The target is a bacterial peptidase A2 domain-containing protein, possibly just one domain of it: MREVECGFRSFPKTLVLIGPTTQVQIGFDSNYNPTVRPNIPEQKYNALIDTGASDSCIDSGVAESLNLPAIDNRPVSGAHGSQYVNVYMAQIYIPALDYCINGAFSGVHLHAGGQVHSVLLGRSFLKNFKMHYDGTTGFVHLSTDK

The starting design is a 68-residue minibinder: SERELAIIESALRHAQINLADNEEQKRRARAAGELTGDRLRRFNRVHDRKTDIIPDLKEALRELRARQ

The two are predicted to dock like this:
């Protein structure tokens, strides 16, 4: 059983302001093996638990500053036309869950677009978890039996 | 909690940096004669979002720190 609280019970209005959040580490360990934690920087970033996103993504500036390997360049639909973003190989490690996502992530211009989080964790991540969201108390909880 | 403080402090720092960067890029675009309608709208959208959320994040921090 893995579980994490990602809400804001001490001041529930924070849940409305920024949404359910967990902290993550981001990097690329070329020798990554799923049986051990990735060897990546310890710096933590805010990750939004985002049911509105299909896939997870990393802020483009953060991805570049970490020198993550860019493996592709793909179009992203926007209100003012097509925009191309790099796709990066990375590990996103969630210390509170002892859980690692290893794969390819779009480098979206999150901060430039006004987002305060550096990572969005989308439904492809969430499909593995039960989520309890109580807006009346600010309590949010993720759990998995796996 | 310590987790809540860390998250909100990080969110506030990013919001403040992003606002400052946005205003600087707007100044540069204006000086270069490149402040078009679409670019101006994007700069103003970021400005409006940040000036809206920053006071609320500061309030959240004050409330959490007062409970320490």
């Amino acid at each position: 059983m893995r579980e994490v609280e990602c809400g804001f019970r001490s001041f529930p209005k924070t849940l409305v302001l920024i949404g359910p959040t967990t902290q993550v580490q981001i990097g690329f360990d070329s020798n990554y093996n799923p049986t051990v934690r990735p060897n990546i920087p310890e710096q933590k970033y805010n990750a939004l638990i985002d049911t509105g996103a299909s896939d997870s993504c990393i802020d483009s500036g953060v991805a570049e500053s970490l020198n993550l390997p860019a493996i592709d360049n793909r179009p992203v639909s926007g209100a003012h036309g097509s925009q191309y973003v790099n796709v990066y190989m990375a590990q996103i490690y969630i210390p509170a869950l002892d859980y690692c996502i290893n794969g390819a992530f779009s480098g979206v211009h999150l901060h430039a677009g006004g987002q305060v989080h550096s990572v969005l964790l989308g439904r492809s991540f969430l499909k593995n978890f039960k989520m309890h969201y109580d807006g009346t108390t600010g309590f949010v909880h993720l759990s998995t039996d796996k | 909690s310590e987790r809540e403080l860390a998250i909100i402090e990080s969110a506030l720092r990013h919001a403040q940096i992003n606002l400052a960067d946005n205003e600087e890029q707007k100044r540069r675009a204006r000086a270069a004669g490149e402040l078009t309608g679409d670019r101006l709208r994007r700069f103003n959208r970021v400005h409006d979002r940040k000036t809206d959320i920053i006071p609320d994040l500061k309030e959240a921090l004050r409330e959490l720190r007062a409970r320490q």

The site includes a target loop running from C6 to F11, the helix after it, strand residues T21, Q23 and N46, and a separate stretch from H111 to V116. The binder meets it with two helices. Helix 1 presents R3, E4, I7, I8, A11 and H14, while helix 2 presents K50, D56, A60, E63, L64 and R67.

Every structure and binding effect described here is computed, not measured. Each mutant is built on and compared with the reference, meaning the best design so far.

## Mutant 1: R3W+L57D

Predicted affinity falls sharply with R3W+L57D. In the reference, R3 on helix 1 hydrogen-bonds to the backbone of target G7 and T21 and rests against C6, while L57 on helix 2 grazes target L17 and I18. The mutant cannot be placed reliably, so its contacts are unknown. A bulky ring may fit poorly, or a carboxylate may be costly beside hydrophobic residues, but the two effects cannot be separated.

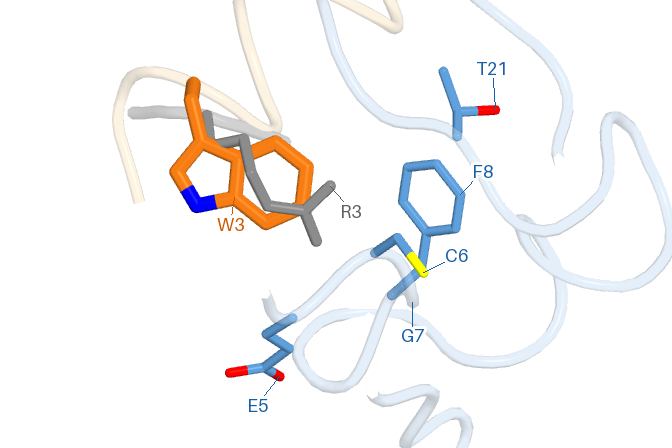
R3W laid onto the reference pose near target C6, G7 and T21, with the old side chain gray, the new one orange and target residues blue. Throughout, dashed lines are the polar contacts of just the one model drawn; only those that persist from model to model count as bonds in the text.

## Mutant 2: E4D

E4D leaves predicted affinity about where it was. E4, on helix 1, lies against target F8 and S10 and hydrogen-bonds to the R9 and S10 backbone and the S10 side chain. The shorter aspartate only brushes this loop. Binder D56 picks up target K13 while binder L64 loses target S10, and the starting design remains the reference.

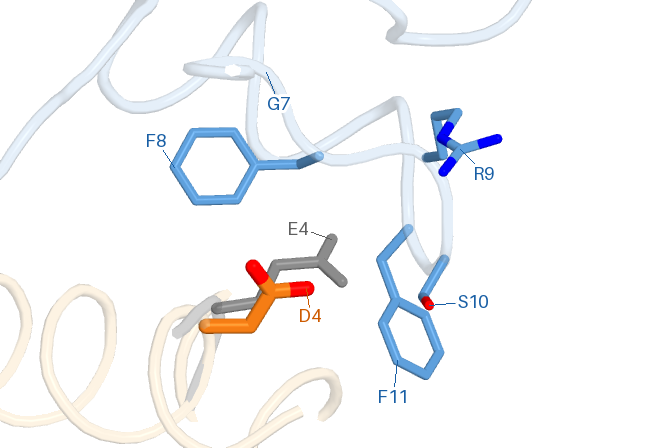
E4D beside the target loop from G7 to F11.

## Mutant 3: E4S

E4S also performs on a par with the reference in silico. Serine keeps the contact with target F8 but none of the glutamate's hydrogen bonds. Binder I8 and L57 gain packing against target I18, while binder A60 and E63 lose target F11, so gains and losses may roughly cancel.

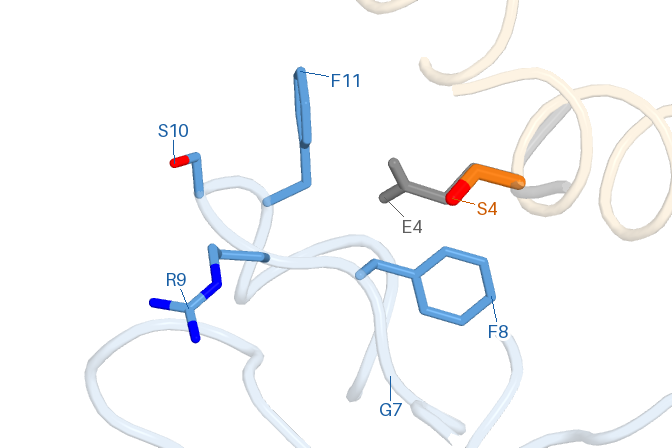
E4S with target F8, R9 and S10.

## Mutant 4: N18T

N18T is expected neither to help nor to hurt. This helix 1 asparagine only skims target H111 and G114, and threonine skims H111 alone. There seems to be little at stake at this position in the current reference.

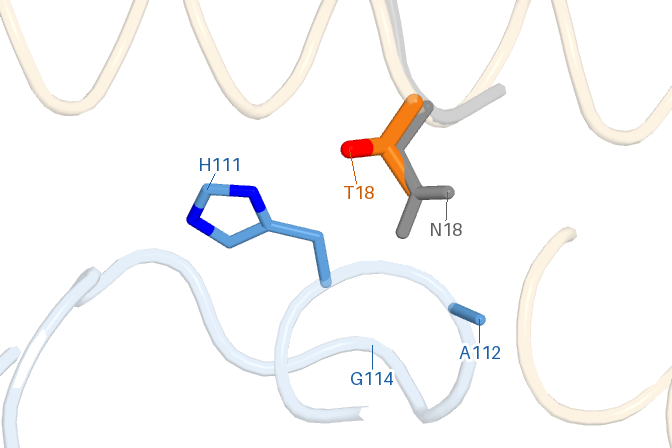
N18T near target H111, A112 and G114.

## Mutant 5: E4K

Predicted affinity holds steady with E4K, despite the charge reversal. Lysine still leans on target F8 and hydrogen-bonds to the R9 backbone, although the bonds to target S10 disappear. Together with the aspartate and serine results, this suggests that binder position 4 needs neither a negative charge nor its full hydrogen-bond network.

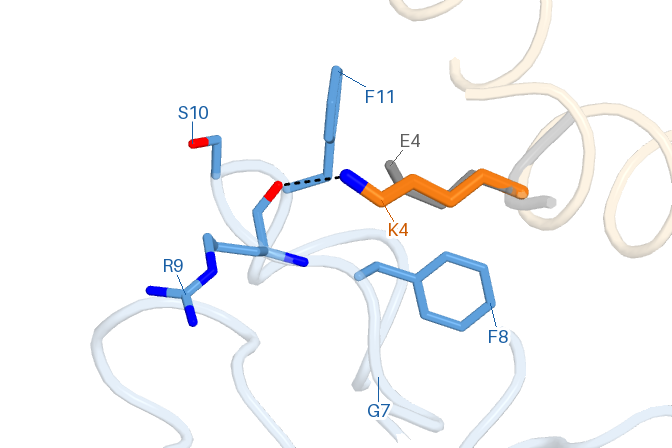
E4K alongside target F8, R9 and S10.

## Mutant 6: L64T

Predicted affinity rises with L64T, which becomes the reference. Leucine, late in helix 2, contacts target S10 and F11, whereas threonine keeps only S10. Further along the helix, binder A60 now meets target T14 and binder L57 meets target L17. The smaller side chain plausibly lets helix 2 settle closer to the target helix.

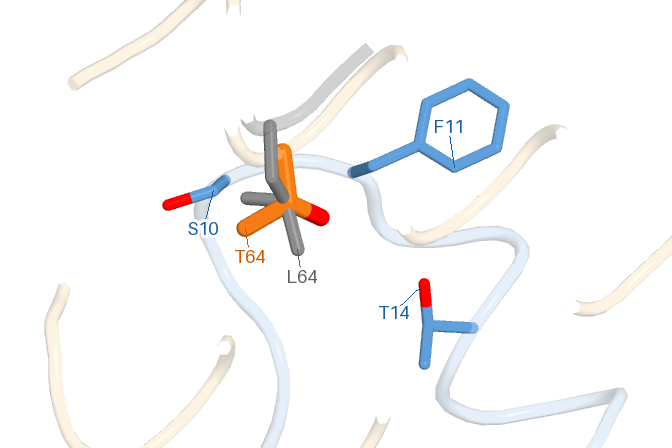
L64T facing target S10, F11 and T14.

## Mutant 7: T64N

T64N underperforms in silico, so threonine stays. Its packing against target S10 gives way to glancing contact with S10, F11 and T14. Being polar is apparently not enough here, and threonine's compact, branched shape may be what fits.

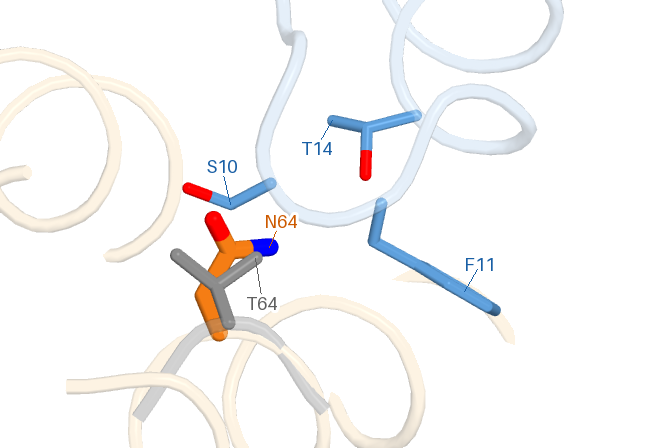
T64N with target S10, F11 and T14.

## Mutant 8: S10T

S10T, at the binder's own S10 on helix 1, makes no appreciable difference to predicted affinity. The added methyl group turns a faint contact with target N46 into real packing. Binder R67 also gains target F11, but binder H14 loses target H111, which may offset the gains. The replacement is not kept.

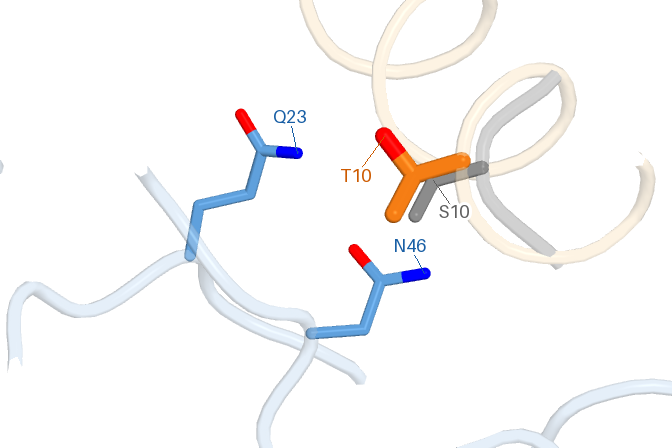
Binder S10T next to target Q23 and N46.

## Mutant 9: R3S

With R3S, predicted affinity is essentially unchanged. In this reference R3 hydrogen-bonds to the backbone of target E5, G7 and T21 and touches C6. Serine makes no lasting contact, and binder I7 loses its packing against target N46. The contacts do not explain why these losses cost so little.

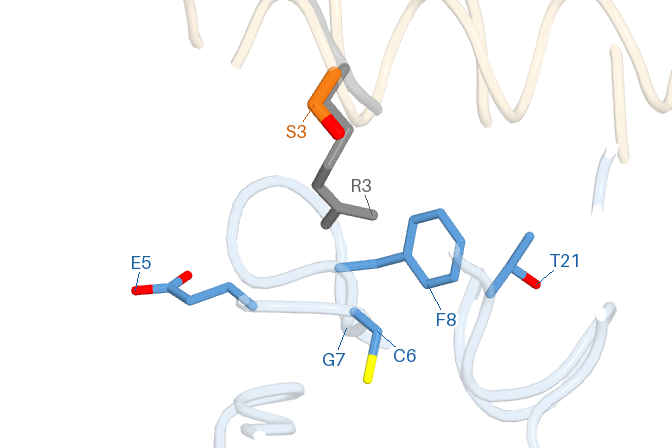
R3S near target E5, C6, G7 and T21.

## Mutant 10: R67A

R67A roughly matches the reference in silico. Near the end of helix 2, alanine still sits against target S10 but cannot make arginine's hydrogen bond to its backbone. That bond seems dispensable, perhaps because fixing a long, flexible side chain in place costs about as much as it returns.

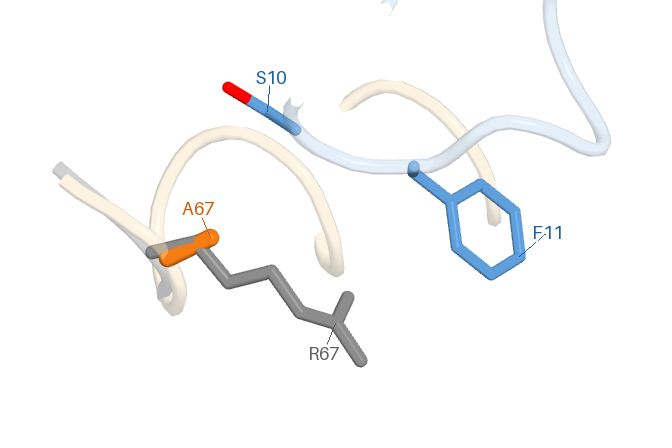
R67A beside target S10 and F11.

## Mutant 11: H14R+Q25R

H14R+Q25R outperforms the reference in silico, and both helix 1 replacements are carried forward. H14 simply rests on target H111, whereas R14 also hydrogen-bonds to it and reaches target V116. Q25 has no stable partner, but R25 contacts target A112 and bonds to its backbone.

Binder N18 now engages target H111 and the Q115 backbone, and binder V46 meets target G113. Arginine's reach and hydrogen-bond donors appear to suit this stretch, though this mutant alone cannot apportion the credit.

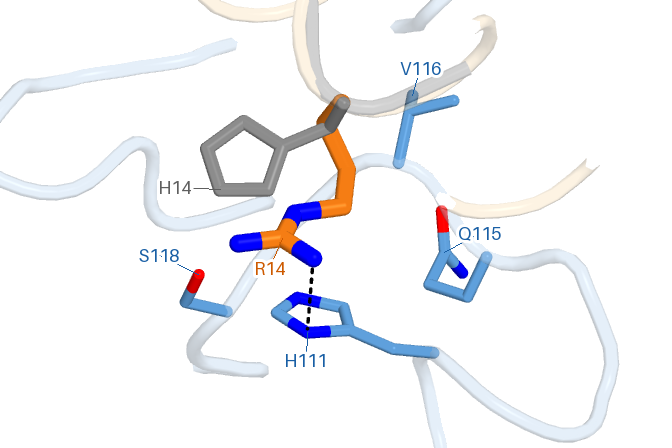
H14R among target H111, Q115, V116 and S118.

## Mutant 12: R3F

R3F is expected to hurt. Phenylalanine gives up the bonds to the backbone of target E5, G7 and T21 without finding a stable contact, and binder R25 loses its bond to target A112. Serine gives up the same position 3 bonds harmlessly in an earlier reference, so the likelier problem is a bulky aromatic group at this position.

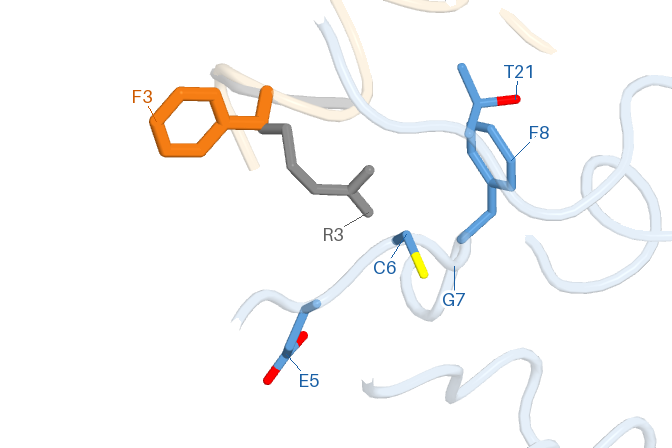
R3F with target E5, C6, G7 and T21.

## Mutant 13: R49E

Predicted affinity increases with R49E, making this the new reference. R49 on helix 2 has no persistent target contact, and glutamate merely grazes target G113. Elsewhere, binder Q68 gains a hydrogen bond to target S10 while binder R25 loses its bond to target A112. These contacts do not clearly explain the gain. Easing repulsion among the binder's nearby positive charges is one possibility.

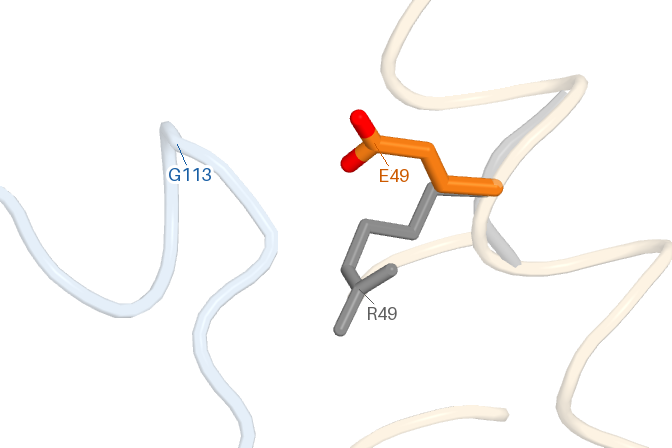
R49E near target G113.

## Mutant 14: R25Q

Restoring glutamine with R25Q has little effect on predicted affinity, and R25 stays. The packing against target A112 vanishes with nothing in its place. This points to H14R as the more important half of the earlier pair, with the caveat that R25 has already lost its hydrogen bond in this reference.

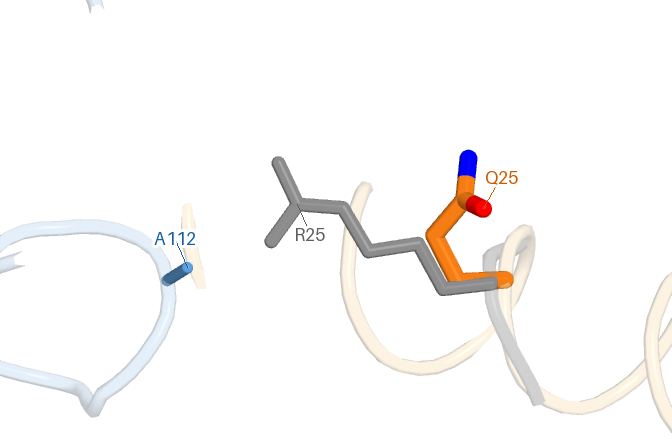
R25Q beside target A112.

## Mutant 15: E4A+A15L

Predicted affinity is far lower for E4A+A15L. A4 keeps target F8 but loses the loop hydrogen bonds, while L15, also on helix 1, presses on target V116 where alanine hardly reached. Binder V46 loses target G113, and binder E59 loses both target F11 and a salt bridge to K13.

Because position 4 tolerates other replacements, suspicion falls on leucine wedging the interface apart. Neither replacement is tested alone, however.

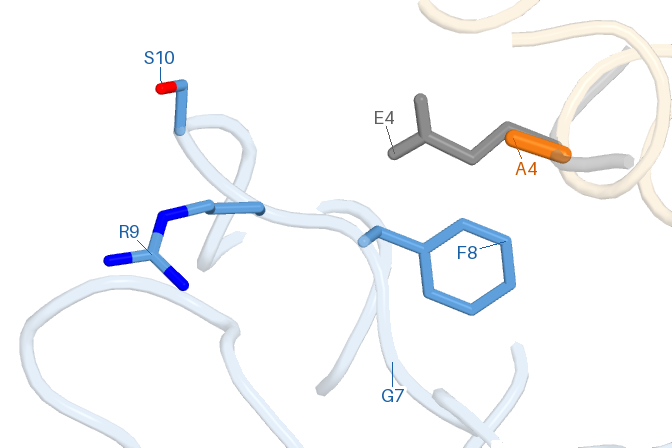
E4A with target G7, F8, R9 and S10.

## Mutant 16: R14S

Predicted affinity decreases with R14S. Serine stays in contact with target V116 and even hydrogen-bonds to its backbone, but it loses both the packing and the bond to target H111. A side chain long enough to engage H111 and V116 together seems to be worth more than that new bond.

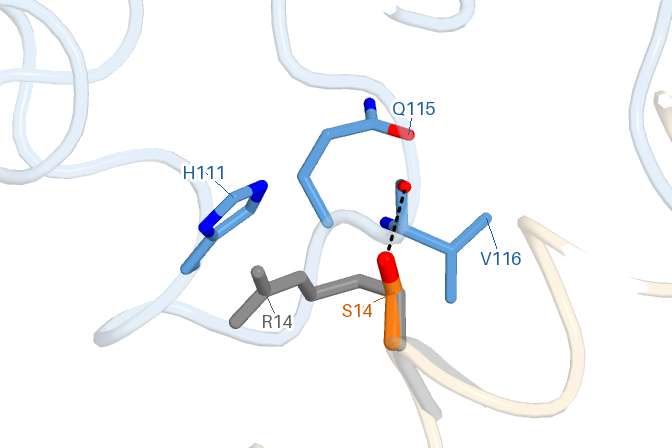
R14S facing target H111, Q115 and V116.

## Mutant 17: A11N

A11N underperforms the reference in silico. Like alanine, asparagine nestles from helix 1 against target I18 and V116, and it adds a hydrogen bond to target N46. Yet binder R14 loses its bond to target H111, and binder E4 its packing against target S10. A larger, polar group probably sits badly in this hydrophobic spot and disturbs its neighbors.

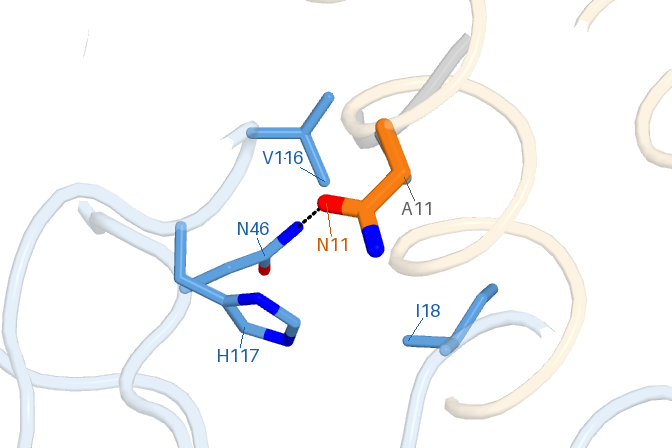
A11N among target I18, N46 and V116.

## Mutant 18: I8Y+E59N

I8Y+E59N has lower predicted affinity and is not kept. On helix 1, tyrosine preserves isoleucine's contacts with target F8 and T14 and adds a hydrogen bond to target S10. On helix 2, neutral N59 loses the salt bridge to target K13 and most of the contact with F11.

Binder D56 takes over the salt bridge, but binder A11 and A60 lose target V116 and T14, respectively. Either the ring's bulk or the missing glutamate could be responsible.

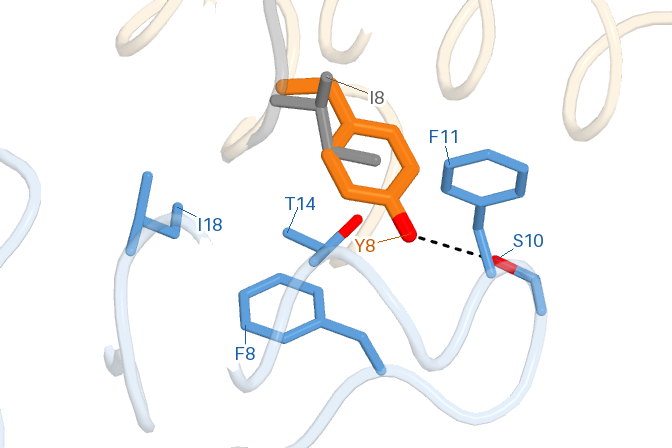
I8Y with target F8, S10, F11, T14 and I18.

## The overall best design

The best design carries H14R+Q25R+R49E+L64T, with a confidently modelled interface and far higher predicted affinity than the start: SERELAIIESALRRAQINLADNEERKRRARAAGELTGDRLRRFNRVHDEKTDIIPDLKEALRETRARQ

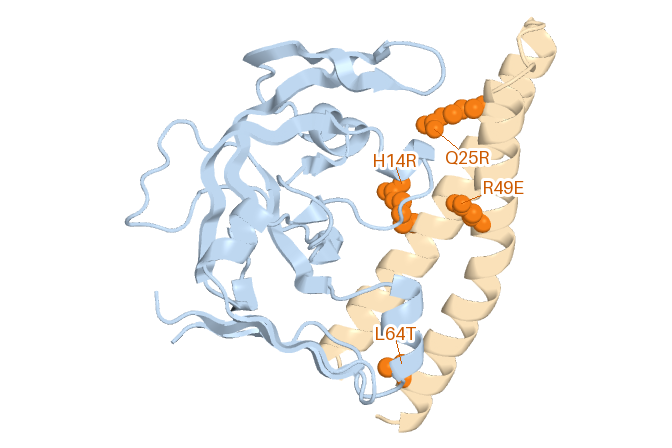
The final complex, with the target pale blue, the binder pale orange and side chains that differ from the start as orange spheres.

The predictions favor a binder with a snug hydrophobic center on helix 1. Binder I7 and I8 cover target F8, and a small, nonpolar A11 fits against target I18 and V116. Beside them, position 14 does best with a long hydrogen-bond donor, arginine, spanning target H111 and V116.

On helix 2, they favor compact threonine at 64 against target S10, and glutamate over arginine at 49 for reasons that remain unclear. Binder K50 bonds to the target G114 backbone, L57 meets target I18, and binder E59, A60 and E63 surround target F11, with E59 also pairing with target K13. None of those five positions is tested alone. The hydrogen bonds from binder positions 3, 4 and 67 look important, yet each position can give them up at little predicted cost.

The models argue against an aromatic residue at binder position 3, asparagine at 11 or 64, and serine at 14. More tentatively, since the evidence comes from paired replacements, they also argue against extra bulk at 8 or 15, a charge at 57, and removing the acid at 59.